A patch of greasy side chains bordered by charges poses a double problem: a binder must cover the nonpolar surface while leaving the polar groups with partners or with water. Here such a patch lies across helices and strands of a bacterial NIF system FeS cluster assembly NifU N-terminal domain-containing protein. The binder is a nanobody, with binding loops CDR1, CDR2 and CDR3.

Target sequence: MNLEKSKKRIAKRVKMSRQGYPEITIEYFGKAAGCADGVSVKFCLEEGAEIQEQRFSSVIDAREDEAIQSAMVKIIERSEAMSVVQIEGVTAVG

Starting nanobody: QVQLQESGGGSVQPGGSLTLSCAASGYIFRVLHMGWFRQAPGKENEGVAAITDDGDITTYADSVKGRFTISRDNAKDTVYLRMNSLKPEDTAIYYCASLRGTSLGARSVFYWGQGTQVTVSS

Here is the predicted structure of the unmutated complex.
Amino acid sequence: MNLEKSKKRIAKRVKMSRQGYPEITIEYFGKAAGCADGVSVKFCLEEGAEIQEQRFSSVIDAREDEAIQSAMVKIIERSEAMSVVQIEGVTAVG
Amino acid sequence: QVQLQESGGGSVQPGGSLTLSCAASGYIFRVLHMGWFRQAPGKENEGVAAITDDGDITTYADSVKGRFTISRDNAKDTVYLRMNSLKPEDTAIYYCASLRGTSLGARSVFYWGQGTQVTVSS
Repeated sequence: MNLEKSKKRIAKRVKMSRQGYPEITIEYFGKAAGCADGVSVKFCLEEGAEIQEQRFSSVIDAREDEAIQSAMVKIIERSEAMSVVQIEGVTAVG
Repeated sequence: QVQLQESGGGSVQPGGSLTLSCAASGYIFRVLHMGWFRQAPGKENEGVAAITDDGDITTYADSVKGRFTISRDNAKDTVYLRMNSLKPEDTAIYYCASLRGTSLGARSVFYWGQGTQVTVSS
């Protein structure tokens, strides 16, 4: 799946997200706000369940990384998540 | 985080066979393309085989084509490398890896496994 199609599908799922489980949380990380060195995708099956996490690293910007964006679309669609939450911006990390 | 653990390595005589296994943990294993890489003493890491997340497409290095077979069982979260007609040149540490695509270059790797030794000698 190409980059732009992947980004649009993710944005649609975030916009149309409904409260409930399973829940996916997307958070980009980086040393600076202008570039995401990676992304964390957290999955929670039901209220109170243990959170599972998948991280992807990028040598460019994870938000513009076609392999990462495509993988995230597959995670969202195959998990049948009710809720898809994207944390705004790029979280600063050490 | 996806964790990858190889097994099935060992010593075998030339012409012999081995099957390597790579057990993956984590909810999303079946969304990842997977592959095998190897590093022989004094040599650079080289891609051996890759397989798509659904198993439909495989890629092989020319040096192993026709002798090695990559496969996956998504119900068991496991990737296999069946190695036939082994040669001394196949001696290396073999690494399972999750991949960005089915390219055999090291830049396609998201995560490396721990490695398992394969020795083909005498």

Residues are numbered sequentially along each chain, not by an antibody scheme. Every structure and binding effect here is a model's prediction, presumably a fair guess but never a measurement. Each trial makes one substitution in the working design, the best nanobody so far.

## Trial 1: F110Y

Q: Binder Phe110, in CDR3, rests against the target's Phe56 and Ile68. What does F110Y do?

A: The variant ranks lower and is dropped. It has no reliably modelled binding position, so its contacts are unknown. The added hydroxyl may be costly to bury beside nonpolar side chains.

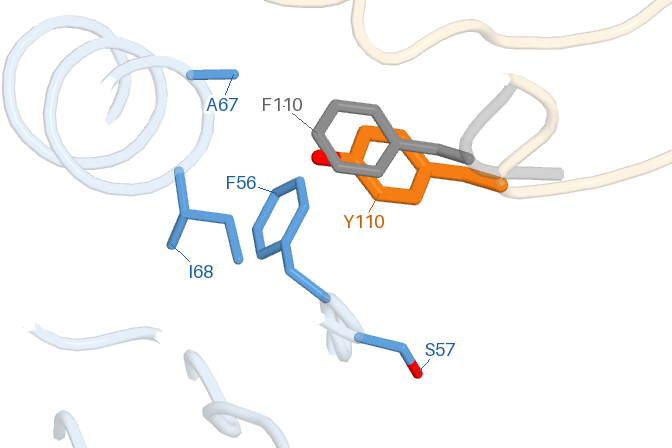
F110Y near target Phe56 and Ile68, with the old side chain gray, the new one orange and target residues blue. Only one of the repeated predictions is pictured each time, with dashes for its possible hydrogen bonds; the text counts only contacts that most of the models share.

## Trial 2: R100L

Q: Binder Arg100, in CDR3, forms a salt bridge with target Asp65 and lies against Ala67. How does R100L fare?

A: Predicted binding is weaker, so arginine stays. The modelled complex is uncertain, but leucine has no charge to offer Asp65, which is the likely cost.

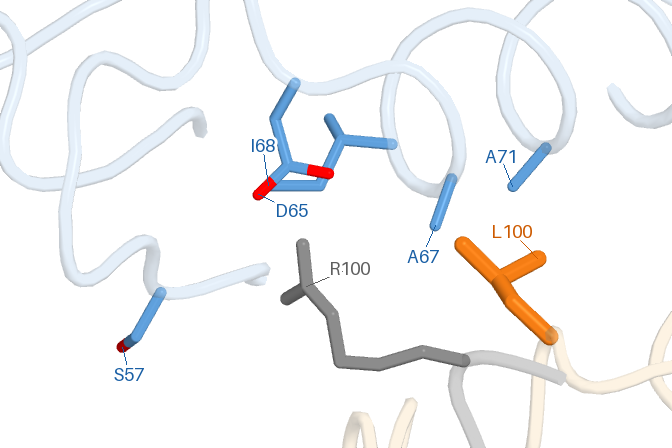
R100L near target Asp65, Ala67 and Ile68.

## Trial 3: R100H

Q: What if R100H puts a polar ring in place of the arginine touching target Asp65 and Ala67?

A: The predicted effect is negative, and the working design stands. No dependable binding mode emerges. Histidine is shorter and mostly neutral, so it probably cannot sustain the salt bridge.

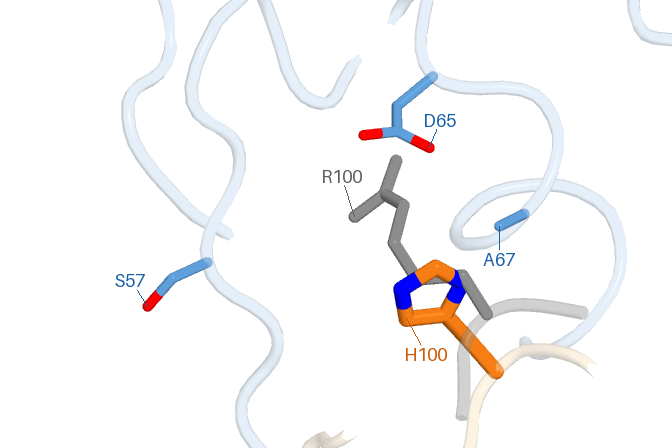
R100H near target Ser57, Asp65 and Ala67.

## Trial 4: F110R

Q: F110R swaps the binder's ring against target Phe56 and Ile68 for a charged chain. What follows?

A: It ranks lower and is set aside. The model cannot place it with confidence; a charge presumably suits this greasy spot poorly.

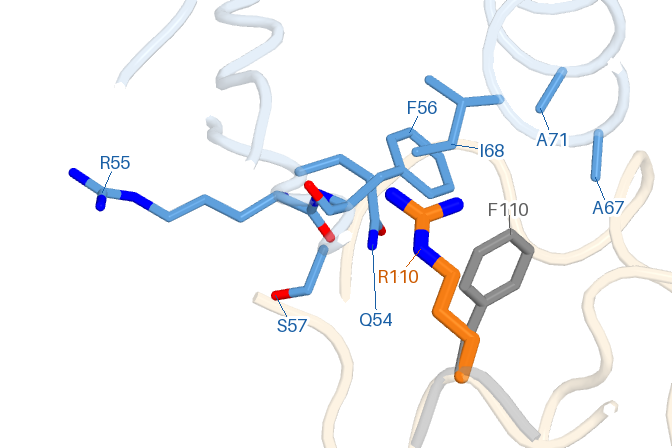
F110R, laid onto the earlier design's pose, near target Phe56, Ala67 and Ile68.

## Trial 5: T52S

Q: Binder Thr52, in CDR2, has no lasting contact with the target. What comes of removing a methyl group with T52S?

A: Predicted binding is stronger, and Ser52 enters the working design. Serine makes no lasting contact either, though binder Phe110 now also reaches target Ala67. The loops may settle differently, but the contacts do not establish a cause.

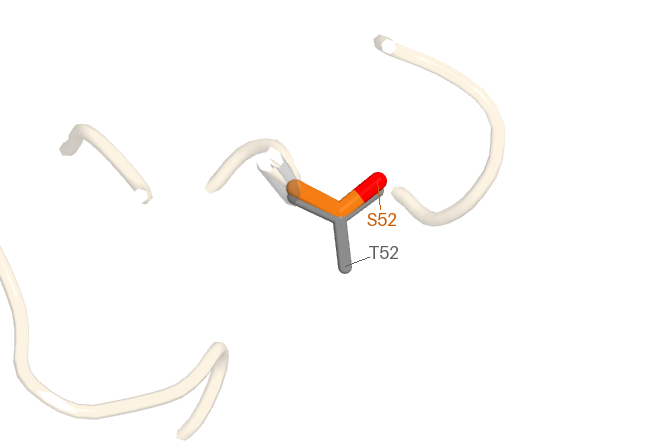
T52S, with no target residue close enough to be drawn.

## Trial 6: F110Y with Ser52

Q: Binder Phe110 now touches target Phe56, Ala67 and Ile68. How does F110Y do in this setting?

A: It ranks below the working design, so phenylalanine remains. The complex is again unresolved, and the hydroxyl at the ring's tip is still the plausible culprit.

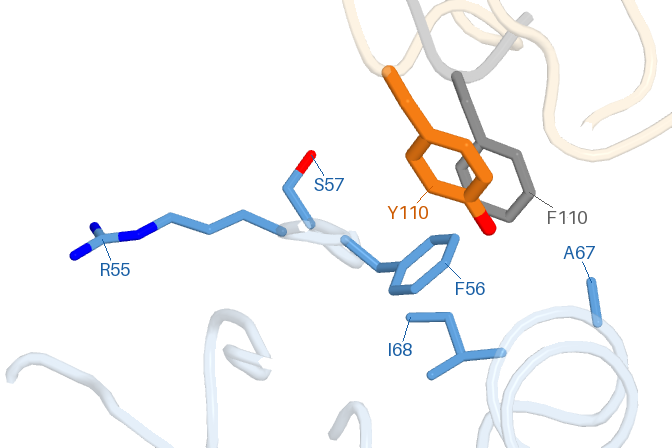
F110Y near target Phe56, Ser57, Ala67 and Ile68.

## Trial 7: V31L

Q: Binder Val31, in CDR1, nestles against Lys74 and Ile75 in a target helix. What does V31L change?

A: The predicted effect is negative, and valine is kept. No trustworthy arrangement is found. Leucine is also nonpolar, so its greater length may be the trouble.

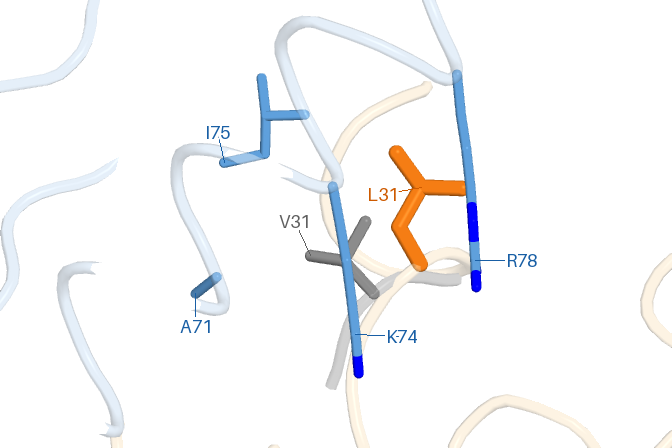
V31L near target Lys74, Ile75 and Arg78.

## Trial 8: V31I

Q: V31I keeps the branching of the valine beside target Lys74 and Ile75 but adds a carbon. What is the result?

A: This variant ranks lower and is discarded. Ile31 holds both contacts and adds target Arg78. Elsewhere, binder Gln1 and Tyr111 lose hydrogen bonds to the backbone of target Glu53 and Arg55, respectively, and binder Val2 leaves target Gln54. Extra bulk may nudge the nanobody off that strand, which would also fit the leucine result.

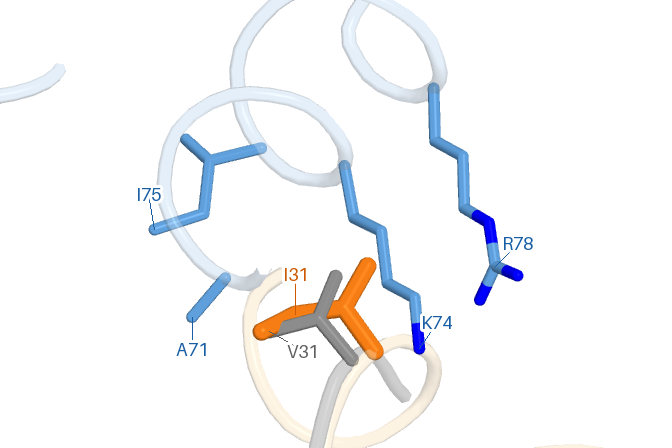
V31I near target Lys74, Ile75 and Arg78.

## Trial 9: R100H with Ser52

Q: Binder Arg100 still pairs with target Asp65 and touches Ala67. How does R100H compare now?

A: Predicted binding is much weaker, so nothing is carried forward. The variant's placement is unreliable, and the missing charge pair remains the simplest explanation.

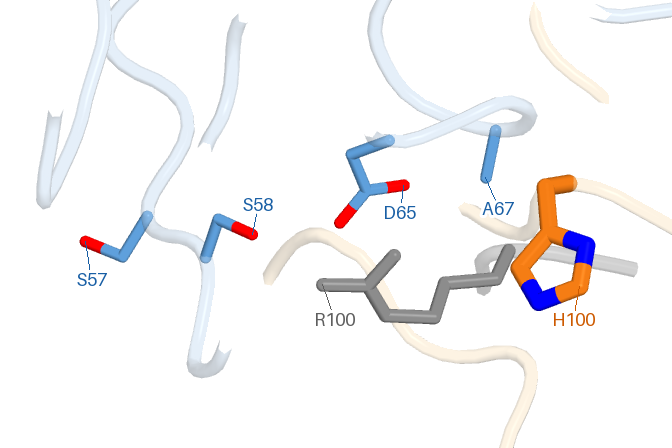
R100H near target Ser57, Ser58, Asp65 and Ala67.

## Trial 10: F110L

Q: What happens when F110L offers target Phe56, Ala67 and Ile68 an aliphatic side chain instead of the binder's ring?

A: It ranks far lower, and Phe110 stays. With no credible complex to inspect, one can only infer that being nonpolar is not enough: the spot may need a broad, flat surface.

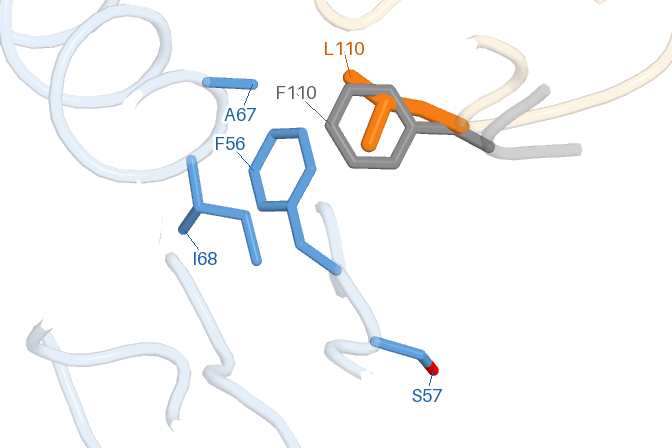
F110L near target Phe56, Ala67 and Ile68.

## Trial 11: F110W

Q: F110W sets a double ring where binder Phe110 meets target Phe56, Ala67 and Ile68. How does it fare?

A: The predicted effect is positive, and Trp110 joins the working design. It keeps all those contacts and adds a hydrogen bond to the backbone of target Ser57, while binder Tyr27 gains contact with target Leu45. The indole probably supplies the surface leucine lacks, with an NH better placed for bonding than tyrosine's hydroxyl and without arginine's charge.

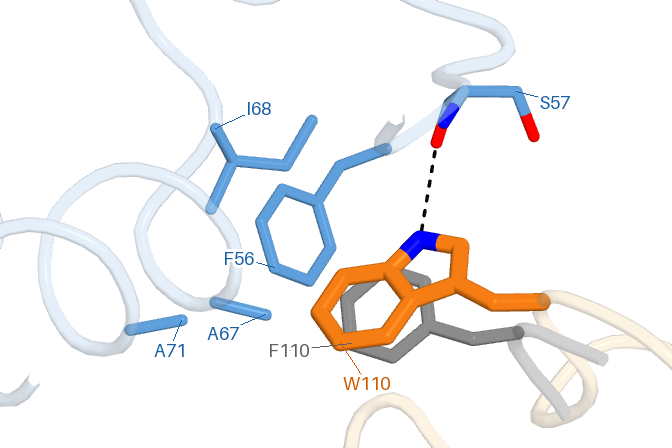
F110W near target Phe56, Ser57, Ala67 and Ile68.

## Trial 12: I28R

Q: Binder Ile28, in CDR1, sits among target Phe43, Gln54 and Ile75. What does I28R bring?

A: The design ranks much lower, so isoleucine is retained. The model settles on no clear binding mode. Arginine likely forces a charge into a mostly nonpolar niche, near the target's positive Lys74 and Arg78.

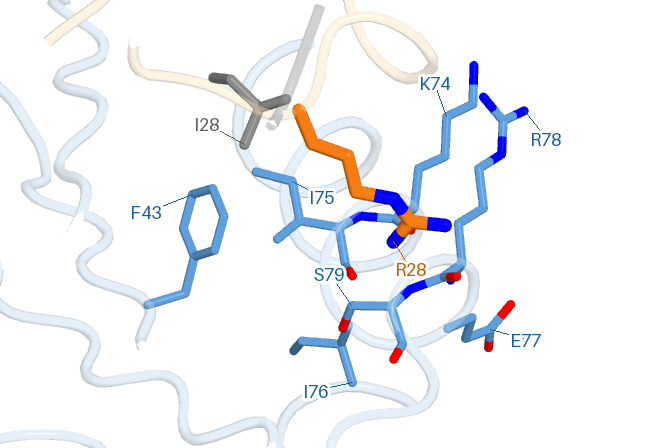
I28R, laid onto the earlier design's pose, near target Phe43, Lys74, Ile75 and Arg78.

## Trial 13: R100G

Q: R100G removes the binder side chain that touches target Asp65 and Ala67. What is the effect?

A: The predicted effect is strongly negative, and the substitution is dropped. The complex is too uncertain to read, but glycine can supply neither of arginine's side-chain contacts and may also loosen CDR3.

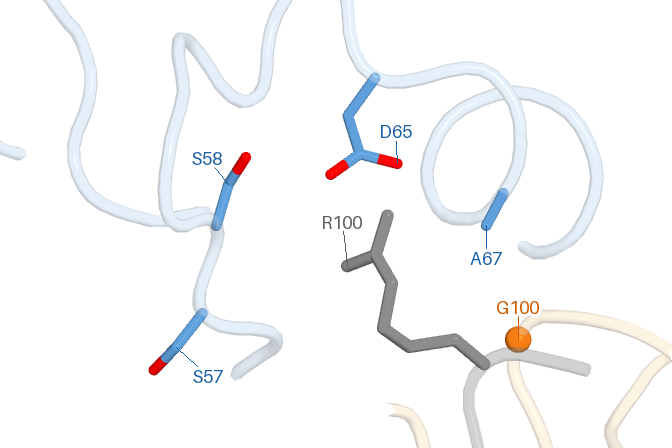
R100G near target Asp65 and Ala67.

## Trial 14: Y111N

Q: Binder Tyr111, in CDR3, leans on target Gln54 and hydrogen-bonds to it. How does the smaller amide of Y111N compare?

A: It ranks higher and becomes the working design. Asn111 keeps a hydrogen bond to Gln54 without the ring's packing. Binder Gln1 gains a hydrogen bond to the backbone of target Arg55, while binder Val2 loses contact with Gln54. A compact polar partner seems sufficient here and may leave the nanobody's N-terminus room to adjust.

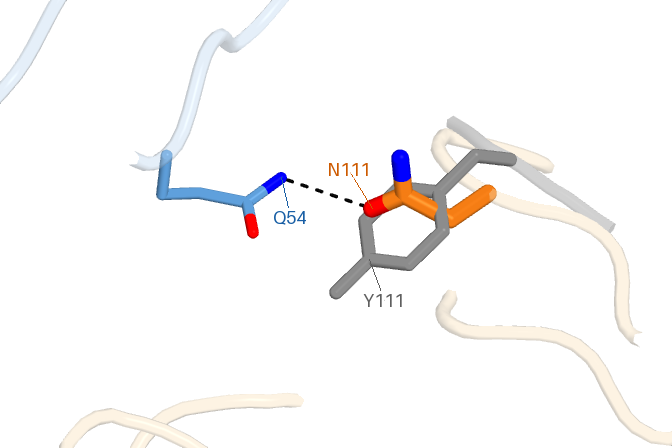
Y111N near target Gln54.

## Trial 15: R100T

Q: R100T puts a short, hydroxyl-bearing side chain where binder Arg100 meets target Asp65 and Ala67. What follows?

A: Predicted binding is far weaker, leaving the working design unchanged. No firm placement emerges. Like leucine, histidine and glycine, threonine lacks the long reach and steady positive charge that Asp65 appears to call for.

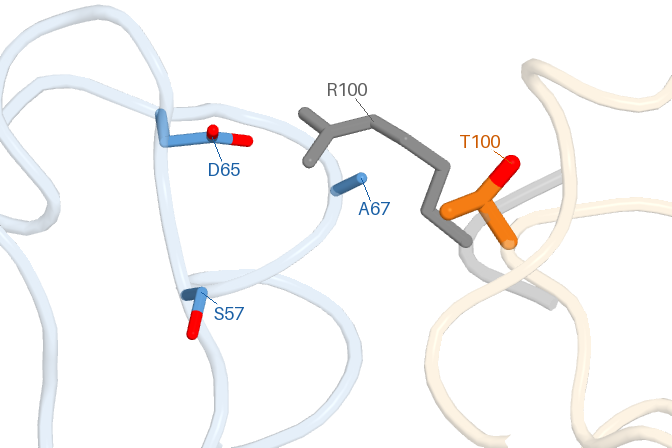
R100T near target Ser57, Asp65 and Ala67.

## Trial 16: G26A

Q: Binder Gly26, in CDR1, only grazes target Gln52. What does adding a methyl group with G26A do?

A: The variant ranks higher, and Ala26 is carried forward. It too just brushes Gln52, which binder Val2 now touches. Binder Gln1 and Arg30 lose backbone hydrogen bonds with target Glu53 and Arg78, respectively. These contacts do not explain the gain; alanine may steady the loop by restricting its backbone.

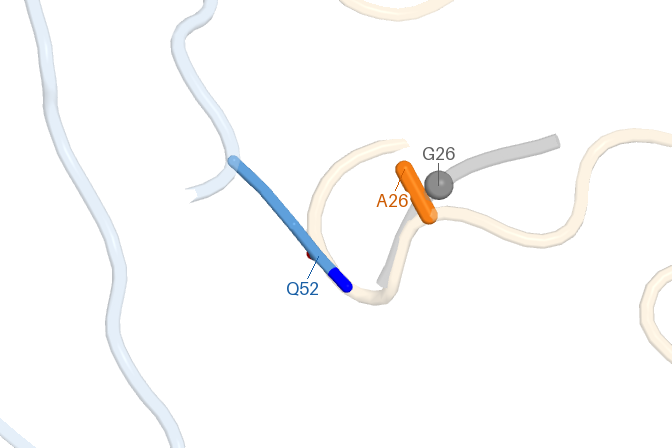
G26A near target Gln52.

## Trial 17: L32D

Q: Binder Leu32, in CDR1, lies against target Phe56. What comes of introducing a carboxylate with L32D?

A: The design ranks far lower, so leucine stays. Asp32 hydrogen-bonds to target Gln54 but gives up Phe56. Binder Val2 loses target Gln52, and binder Tyr27 loses both its contact with target Phe43 and its backbone hydrogen bond to Gln52. The new bond apparently cannot repay the lost nonpolar contact and the disturbance nearby.

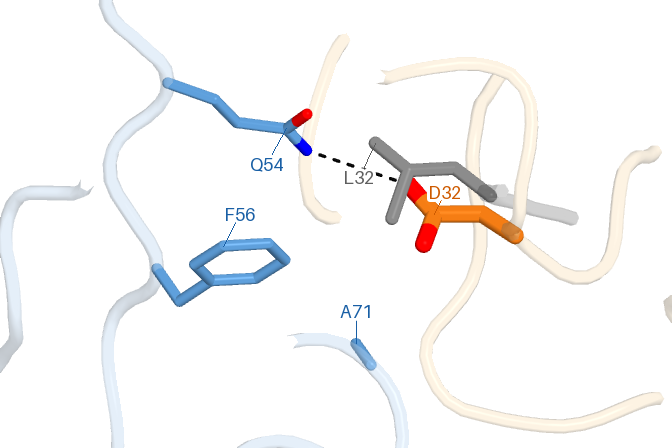
L32D near target Gln54, Phe56 and Ala71.

## The resulting design

The best design overall combines T52S, F110W, Y111N and G26A. It ranks far higher than the starting nanobody, and its interface is predicted with confidence.

Final nanobody: QVQLQESGGGSVQPGGSLTLSCAASAYIFRVLHMGWFRQAPGKENEGVAAISDDGDITTYADSVKGRFTISRDNAKDTVYLRMNSLKPEDTAIYYCASLRGTSLGARSVWNWGQGTQVTVSS

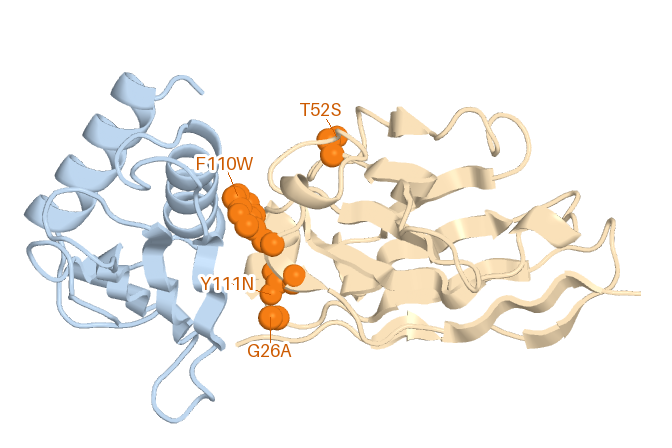
The whole final complex, with the target pale blue, the binder pale orange and side chains that differ from the start as orange spheres.

## What this target wants

The predictions favor a nonpolar center flanked by charge pairs. In CDR3, position 110 does best with tryptophan, which covers target Phe56, Ala67 and Ile68 and bonds to the Ser57 backbone. Position 100 needs arginine, among the residues tried, to pair with target Asp65. At 111, asparagine is enough to hydrogen-bond to target Gln54.

In CDR1, the predictions favor nonpolar side chains of fitting size: Ile28 against target Phe43 and Ile75, the small Val31 against Lys74 and Ile75, and Leu32 against Phe56. Ala26 and, in CDR2, Ser52 seem to help indirectly.

Other binder residues contribute contacts but are untested. Asp53 forms salt bridges with target Lys74 and Arg78, Tyr27 touches target Phe43 and bonds to the backbone of Arg78 and Ser79, and Val2 pairs its backbone with that of target Glu53.

The predictions argue against arginine at 28, aspartate at 32, extra bulk at 31, losing Arg100, and tyrosine, leucine or arginine at 110. They also caution against prizing a new local contact when it costs others across the interface.